User: The target is a DUF5615 domain-containing protein from a Flavobacteriales bacterium: MKFLIDENLSDKLAAHLDADHPGTQHVKHLRLAAQPDAQLWELARQDGFVILTQDDDFVELSALHGAPPKVVHLAMGNHTTPEWLGIIRANAPAIASFAADPDARLLVLR

The starting antibody Fv, numbered sequentially along each chain, is: VH: EVQLVESGGGLVKPGGSLKLSCAASGFTFSSYDMSWVRQTPEKRLEWVAMIRYDGSEKYYPDSVKGRFTISRDNAKNTLYLQMSSLRSEDTAMYYCARNNIASAFDYWGQGTLVTVSA VL: DIQMTQSPASQSASLGESVTITCLASQTVLFFLAWYQQKPGKSPQLLIYAANKLADGVPSRFSGSGSGTKFSFKISSLQAEDFVSYYCQQGYSWPRTFGGGTKLEIK

Backbone model:
């Protein structure tokens, strides 16, 4: 799976996650940082991204529309890029199970 | 280096079948959606199939739906297109293409020619 | 299906000139618009994706603009190798569809 990383997270996180998840992108690198969340949602749906976000708006879109795209919601406050990378790697089994579950739509990490 | 190499094209009669292959190298094949795109003798480009990176979803235009089947073997880094009930309008150069951002096709093979003629 | 109307179908120009090619979508495609170059006997090559973003290794004389239904592709300071064919493609709606192409010829 590949992530679409929301503007509230560092674009450096995308470079590190790309090693484990080839094709991972940050919205800034696509010049999409100022776009409405509905357009980012559609990009993720069309291009097969899992959305990685701290933003509650994507949680609301997941509730409204379901998957695809799947959403991983980081609900644990602000962290540095190395800390986020460590959190994501520590949760790799849960993320892998979530990605493989055809009925899953939202994973919240707290 | 990203490489996509198509094979399996040839001459076939109307109503016949043909299976195309695309060998991928130089990238993590299992992380990318893949497509087949054809170019007619009139130089029109037509998308004809897409398969998700994990094989979970497949898409086709109405012109080939029910006649063409896209598949992939991620262990062999190979994309396939099974074509059946071929018609003269299916005559084209068939390209293997890698899907990327905003549904663009960022790498294309050299193509394999399919000619459907009585 | 979204129809992509590409114009002109052919264009003559001289080295060092600038040219603009247009694609019109029959419905909005947001920013899901790509431009390709195709040299004779070769497969297409991606130049522009997401309406205005240059693909890796593509010279800066190539640019794209637009959103929604109207898109432009510009080549500034034409080089000899630029006198080939160009196509637009929308990636918003199924099926994905291409413009009819533009052949650029040297005067």
């Amino acid at each position: 799976m590949k992530f679409l990383i929301d503007e509230n997270l560092s674009d450096k996180l995308a470079a590190h996650l790309d090693a484990d998840h080839p094709g991972t992108q940050h919205v800034k690198h696509l010049r999409l940082a100022a776009q409405p969340d509905a357009q980012l949602w559609e990009l993720a749906r069309q291009d097969g991204f899992v959305i990685l976000t701290q933003d509650d708006d994507f949680v609301e879109l997941s509730a409204l529309h379901g998957a695809p795209p799947k959403v991983v919601h980081l609900a644990m406050g602000n962290h540095t890029t190395p800390e986020w990378l460590g959190i994501i790697r520590a949760n790799a089994p849960a993320i892998a199970s979530f990605a493989a579950d055809p009925d899953a739509r939202l994973l919240v990490l707290r | 280096e990203v490489q996509l190499v198509e094979s399996g094209g040839g001459l076939v009669k109307p109503g016949g079948s043909l299976k195309l292959s695309c060998a991928a190298s130089g990238f993590t094949f299992s992380s990318y959606d893949m497509s087949w795109v054809r170019q007619t003798p009139e130089k029109r480009l037509e998308w004809v199939a897409m398969i998700r990176y994990d094989g979970s979803e497949k898409y086709y235009p109405d012109s080939v739906k029910g006649r063409f089947t896209i598949s992939r073997d991620n262990a062999k880094n190979t994309l396939y297109l099974q074509m059946s009930s071929l018609r003269s309008e299916d005559t084209a150069m068939y390209y293997c293409a890698r899907n990327n951002i905003a549904s663009a096709f960022d790498y294309w093979g050299q193509g394999t020619l399919v000619t459907v003629s009585a | 299906d979204i129809q992509m109307t590409q114009s002109p179908a052919s264009q003559s120009a001289s080295l060092g000139e600038s040219v603009t090619i247009t694609c019109l979508a029959s419905q909005t495609v947001l920013f899901f618009l790509a431009w390709y170059q195709q040299k004779p006997g070769k497969s297409p090559q991606l130049l522009i994706y997401a309406a205005n973003k240059l693909a890796d290794g593509v010279p800066s004389r190539f640019s794209g603009s637009g959103s929604g239904t109207k898109f432009s592709f510009k080549i500034s300071s034409l080089q000899a190798e630029d006198f080939v064919s160009y196509y637009c493609q929308q990636g918003y709606s199924w099926p994905r569809t291409f413009g009819g192409g533009t052949k650029l010829e040297i005067k």

Reply: All structures and binding effects here are computed predictions, not experimental measurements.

User: Sort heavy-chain R52F with S103G into one of three bins: stronger binder, weaker binder, or no change.

Reply: A much weaker predicted binder. In the parent, the best design so far, heavy-chain Arg52 hydrogen-bonds to the backbone of target Arg45 and Gln46, and Ser103 bonds to target Asp47 through both backbone and side chain. Neither replacement offers a side-chain hydrogen bond, which may be why no reliable pose emerges.

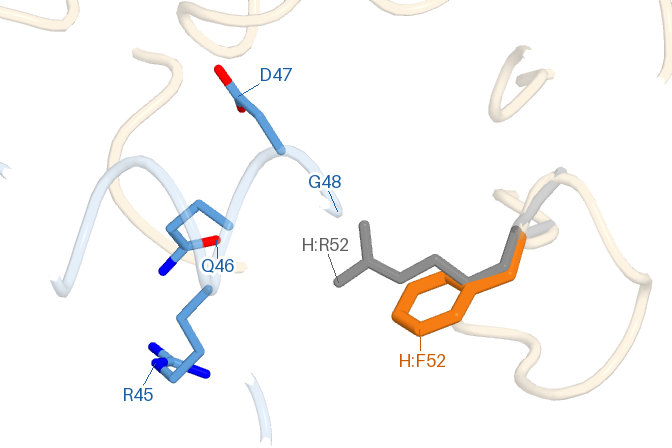
Heavy-chain R52F on the parent's pose near target Arg45 to Gly48, with the old side chain gray, the new orange and target residues blue. Throughout, dashed lines are the polar contacts of just the one model drawn; a bond that most other predictions lack is treated as absent in the text.

User: Say what light-chain Y49I with Y92P does to the interaction.

Reply: It is predicted to loosen it greatly, leaving the pose uncertain. Light-chain Tyr49 only grazes target Leu30, but Tyr92 rests against target Glu42 and bonds to Gln46 through its own backbone. Proline could distort that backbone, though the two substitutions aren't separated.

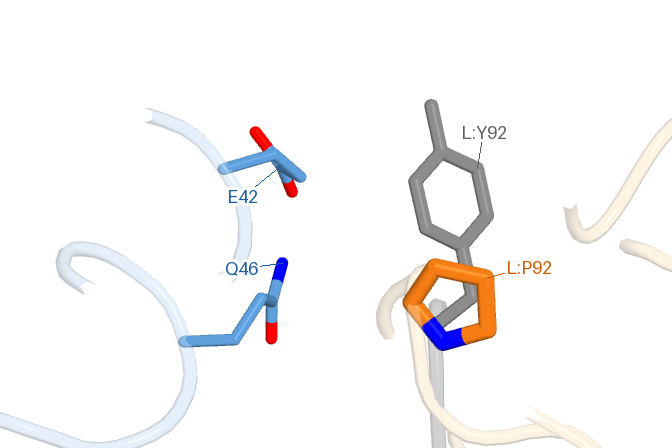
Light-chain Y92P beside target Glu42 and Gln46.

User: Does heavy-chain N100W with light-chain K53L reduce the binder's hold?

Reply: No, the predicted hold becomes firmer, and this becomes the parent. Light-chain Lys53 contacts target His29 and Leu30 and bonds to the His29 backbone; leucine instead lies against target Leu30 and Arg31. Heavy-chain Trp100 keeps asparagine's faint contact with target Asp47 and also brushes Gln25. Added nonpolar surface at either position may help.

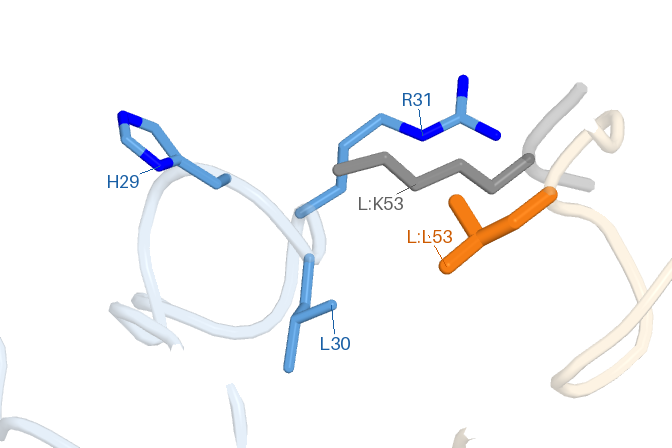
Light-chain K53L beside target His29, Leu30 and Arg31.

User: Heavy-chain S30K and I101V with light-chain F32L and L53I: keep or toss?

Reply: Keep; predicted binding improves, so all four carry forward. Heavy-chain residue 101 shifts from target Gln25 and Leu30 to Leu30 and Phe49, a nonpolar pair suited to valine, while Lys30 newly grazes target Pro22. Light-chain residue 32 retains only target Gln46, giving up Glu42 and Leu43, and light-chain residue 53 retains only target Arg31.

Elsewhere, heavy-chain Asp33 gains a salt bridge to target Lys2, Tyr53 bonds to the target's Met1 backbone, and Trp100 settles against target Leu30. Smaller side chains may let the loops seat better.

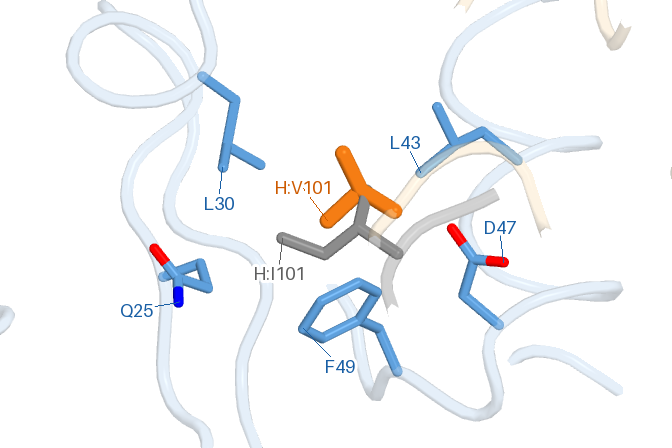
Heavy-chain I101V among target Gln25, Leu30 and Phe49.

User: Which bin fits heavy-chain K30R, S56D and W100I with light-chain I53N: stronger, weaker or unchanged?

Reply: Far weaker, by prediction. Heavy-chain residue 100 loses its packing against target Leu30 and merely skims Asp47, a plausible cost. Heavy-chain residue 30 still grazes target Pro22, heavy-chain residue 56 still has no steady contact, and light-chain residue 53 still meets target Arg31.

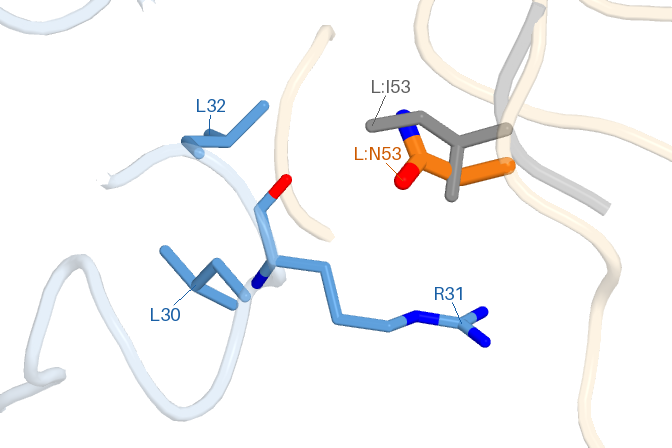
Light-chain I53N beside target Leu30, Arg31 and Leu32.

User: What does heavy-chain S103N with light-chain L54I, Y92A and R96Y do to the interaction?

Reply: The modelled interaction loosens sharply, with no dependable pose. All four parent residues make hydrogen bonds: heavy-chain Ser103 to target Asp47, the light-chain Leu54 backbone to target Arg31, and light-chain Tyr92 and Arg96 to target Gln46. Disturbing this network probably contributes.

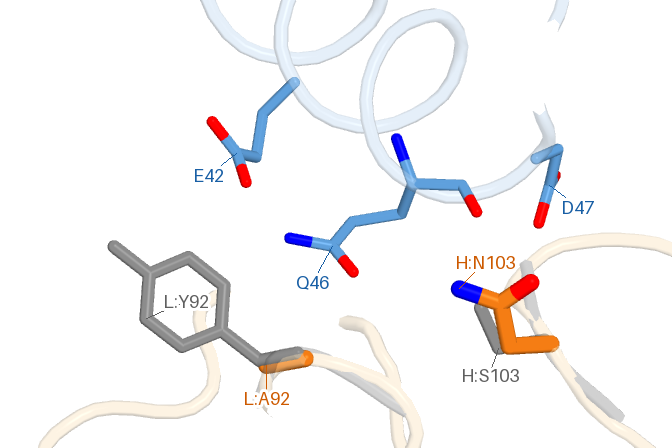
Heavy-chain S103N and light-chain Y92A on the parent's pose near target Glu42, Gln46 and Asp47.

User: Does heavy-chain R52D with light-chain F31G and Y92A reduce the hold?

Reply: Yes, the computed hold is greatly reduced and the pose is unresolved. Heavy-chain Arg52 bonds to the backbone of target Gln46 and Asp47, where aspartate would bring like charges together. The light chain also loses two rings: Phe31, covering target Gln35, Gln39 and Leu43, and Tyr92, covering target Glu42.

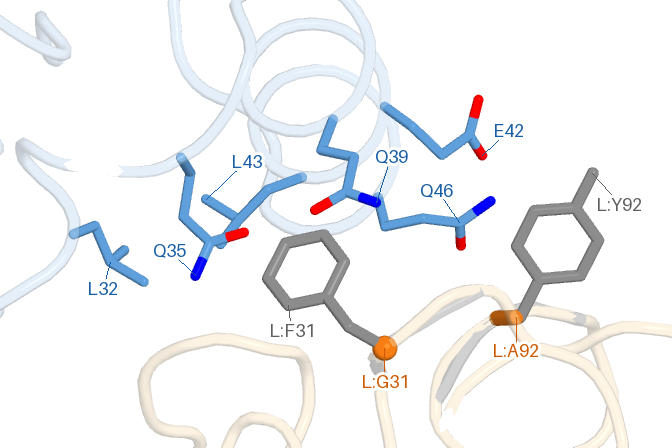
Light-chain F31G and Y92A on the parent's pose near target Gln35, Gln39, Glu42 and Leu43.

User: Heavy-chain S31W with light-chain I53F: keep or toss?

Reply: Toss; predicted binding worsens severely, without a trustworthy pose. Heavy-chain Ser31 sits against target Pro22, and light-chain Ile53 against target Arg31. Either site may lack room for an aromatic ring.

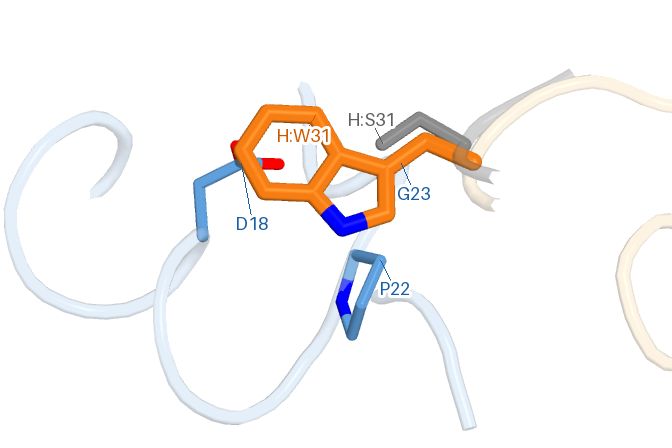
Heavy-chain S31W on the parent's pose near target Asp18, Pro22 and Gly23.

User: Sort heavy-chain R52P with light-chain A50R, G91S and Y92L: stronger, weaker or unchanged?

Reply: Much weaker in the prediction, with no clear placement. Proline cannot reproduce heavy-chain Arg52's bonds to the target backbone, and light-chain Tyr92's ring is removed from target Glu42. Light-chain Ala50 and Gly91 lightly touch target Leu32 and Gln46 respectively, so enlarging them might cause crowding.

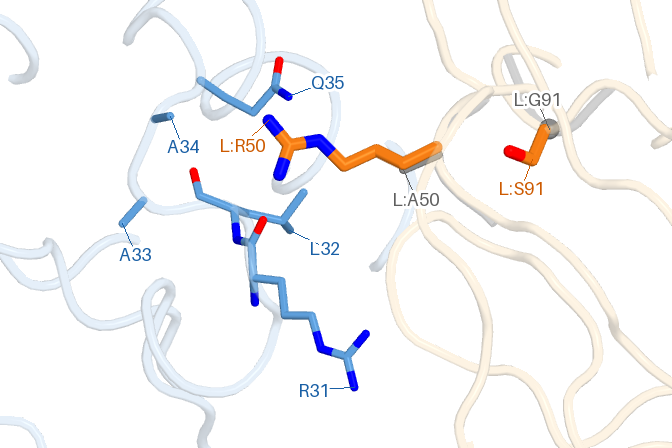
Light-chain A50R and G91S on the parent's pose, with target Arg31 to Gln35.

User: Say what heavy-chain R52K with light-chain I53F does to the interaction.

Reply: It is expected to loosen it drastically, and no pose is convincing. Lysine keeps the charge but lacks arginine's branched hydrogen-bonding group, which reaches the backbone of target Gln46 and Asp47. However, phenylalanine again replaces isoleucine beside target Arg31 and could be responsible itself.

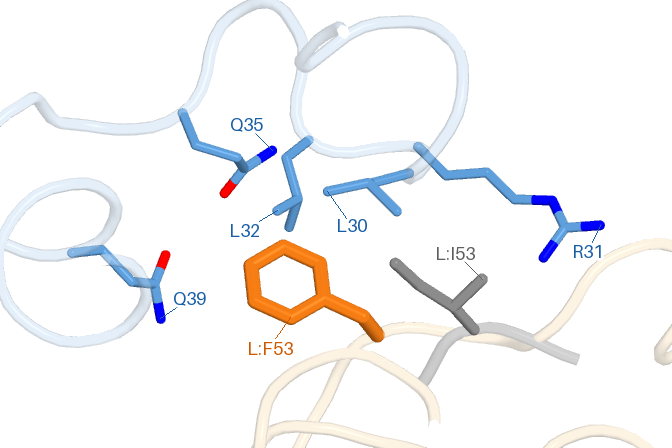
Light-chain I53F near target Leu30, Arg31 and Leu32.

User: Do heavy-chain K30H, D33G and V101Y with light-chain F31H reduce the hold?

Reply: Yes, the predicted hold drops steeply and the placement is uncertain. Heavy-chain Lys30 has little contact to lose at target Pro22, but glycine removes the salt bridge to target Lys2. Tyrosine may overfill valine's place against target Leu30 and Phe49, and histidine is more polar than the phenylalanine covering target Leu43.

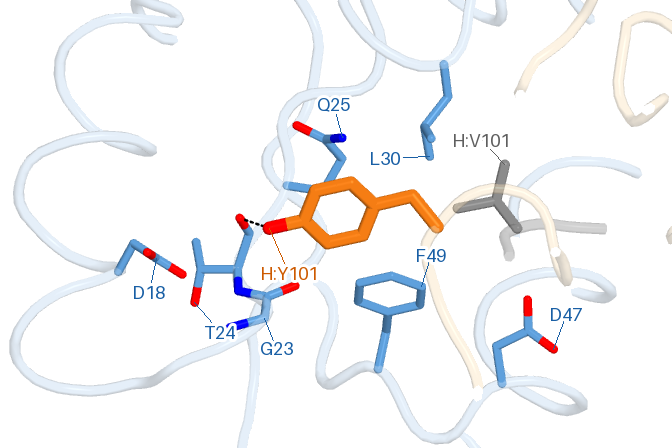
Heavy-chain V101Y among target Gln25, Leu30, Asp47 and Phe49.

User: Heavy-chain W100I with light-chain A55G and S93G: keep or toss?

Reply: Toss; computed binding is far worse. Heavy-chain residue 100 again trades target Leu30 for a glancing contact with Asp47, although heavy-chain Lys30 and Val101 gain packing against target Pro22 and Leu43. Neither light-chain position has steady contact before or after, but glycines could make the loops floppier.

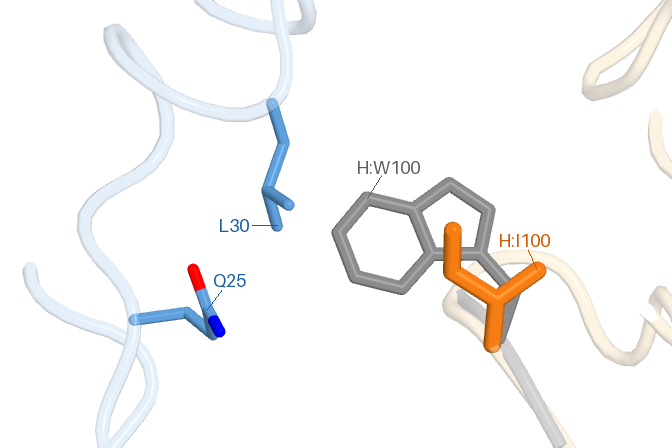
Heavy-chain W100I beside target Gln25 and Leu30.

User: Is heavy-chain R52P and V101M with light-chain D56E stronger, weaker or unchanged?

Reply: A far weaker predicted binder, lacking a settled pose. Proline again removes the arginine that bonds to target Gln46 and Asp47. Methionine may be too long for valine's site at target Leu30 and Phe49, and glutamate could shift light-chain Asp56's salt bridge to target Arg31.

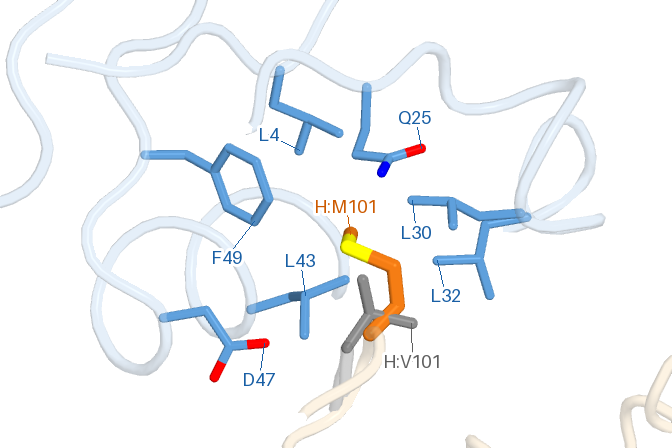
Heavy-chain V101M among target Leu30, Leu43 and Phe49.

User: What does heavy-chain F105L with light-chain I53V and D56N do to the interaction?

Reply: It tightens the modelled interaction, giving a new parent. Light-chain Val53 keeps isoleucine's contact with target Arg31, while light-chain Asn56 only brushes that arginine, losing the salt bridge. Heavy-chain residue 105 has no steady target contact in either form. These contacts don't explain the gain.

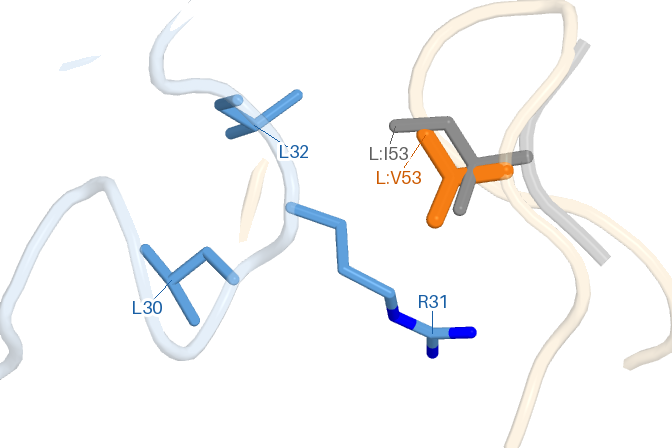
Light-chain I53V beside target Leu30, Arg31 and Leu32.

User: Does heavy-chain W100I with light-chain V53N reduce the hold?

Reply: Yes, the predicted hold is much reduced. Light-chain residue 53 still meets target Arg31, but heavy-chain residue 100 leaves target Leu30 and just skims Asp47. Heavy-chain Val101 exchanges target Phe49 for Leu43, which light-chain Leu32 loses, and heavy-chain Tyr53 gains target Met1. Poorer nonpolar packing may be the cost.

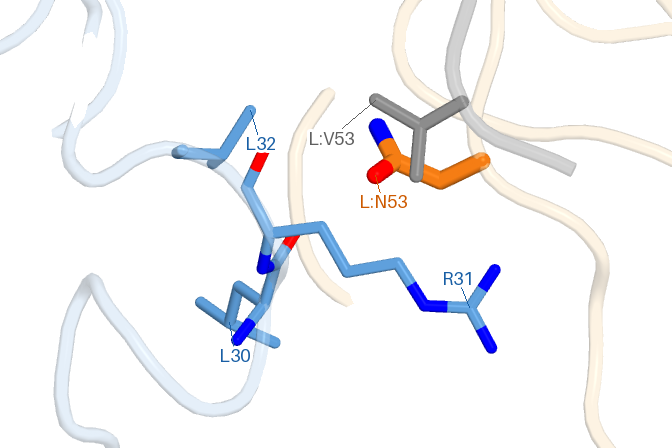
Light-chain V53N beside target Leu30, Arg31 and Leu32.

User: Heavy-chain N99V with W100I: keep or toss?

Reply: Keep; predicted binding improves, and both enter the parent. Here heavy-chain Ile100 preserves tryptophan's packing against target Leu30. Heavy-chain Val99, like the asparagine, has no steady target contact, so it may help by positioning the loop.

Heavy-chain Ser31 leaves target Pro22 to heavy-chain Lys30 and bonds to target Asp18 and the Gly23 backbone. Meanwhile, heavy-chain Tyr53 loses its bond to target Met1, and Val101 its contact with target Phe49.

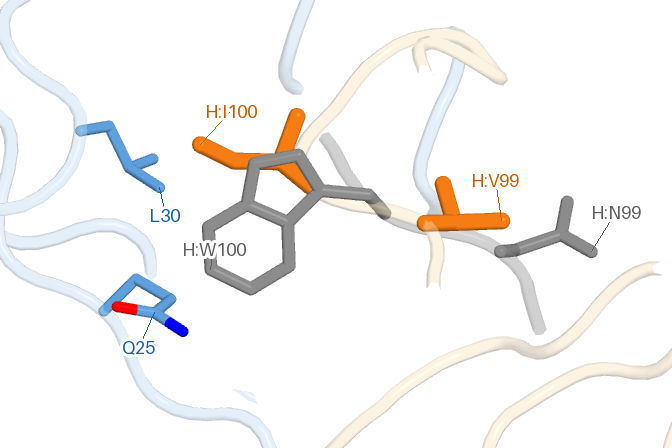
Heavy-chain N99V and W100I near target Gln25 and Leu30.

User: Sort heavy-chain Y32L and D33E with light-chain A55G: stronger, weaker or unchanged?

Reply: Much weaker, as computed. Heavy-chain Asp33 sits near the like-charged target Asp47, whereas glutamate forms a salt bridge with target Lys2. But faint contacts vanish between heavy-chain residue 32 and target Gln25 and between light-chain residue 55 and target Arg31. Heavy-chain Ile100 also loses target Leu30, which may outweigh the bridge.

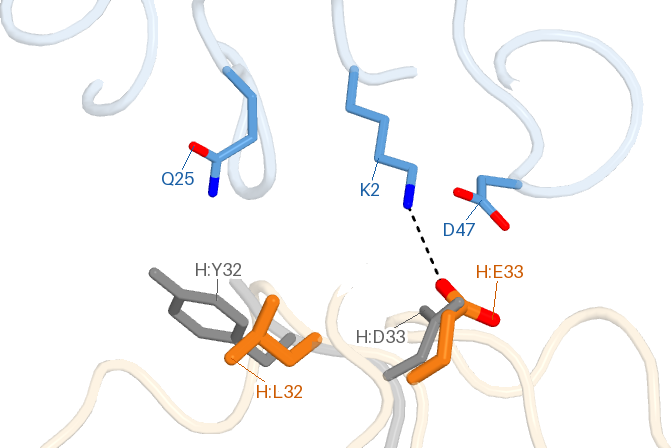
Heavy-chain Y32L and D33E near target Lys2, Gln25 and Asp47.

User: Which design is best overall?

Reply: The parent formed by adding heavy-chain N99V and W100I, predicted to bind far better than the start, with a confidently modelled interface. It also carries heavy-chain S30K, I101V and F105L, and light-chain F32L, K53V and D56N: VH: EVQLVESGGGLVKPGGSLKLSCAASGFTFKSYDMSWVRQTPEKRLEWVAMIRYDGSEKYYPDSVKGRFTISRDNAKNTLYLQMSSLRSEDTAMYYCARVIVASALDYWGQGTLVTVSA VL: DIQMTQSPASQSASLGESVTITCLASQTVLFLLAWYQQKPGKSPQLLIYAANVLANGVPSRFSGSGSGTKFSFKISSLQAEDFVSYYCQQGYSWPRTFGGGTKLEIK

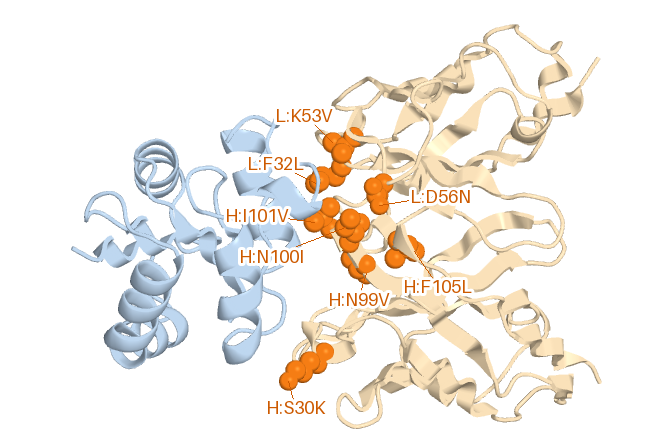
The final complex, with the target pale blue, the binder pale orange and side chains differing from the start as orange spheres.

User: What does this target want from a binder?

Reply: The predictions favor nonpolar cover for target Leu30 and Leu43, from heavy-chain Ile100 and Val101 and light-chain Phe31 and Leu32, plus an aliphatic light-chain residue 53 against target Arg31. They also favor hydrogen bonds to target Gln46 and Asp47, from heavy-chain Arg52, light-chain Arg96 and the backbones of heavy-chain Ala102 and light-chain Tyr92. Small, polar heavy-chain Ser31 suits target Asp18 and Gly23.

Because substitutions come in groups, individual effects remain inferences. Still, the predictions argue against replacing heavy-chain Arg52 or Ser103 or light-chain Tyr92, putting bulky residues at heavy-chain 31 or 101, using phenylalanine or asparagine at light-chain 53, and using heavy-chain Ile100 without Val99. Keeping target Leu30 covered appears to matter more than adding a salt bridge.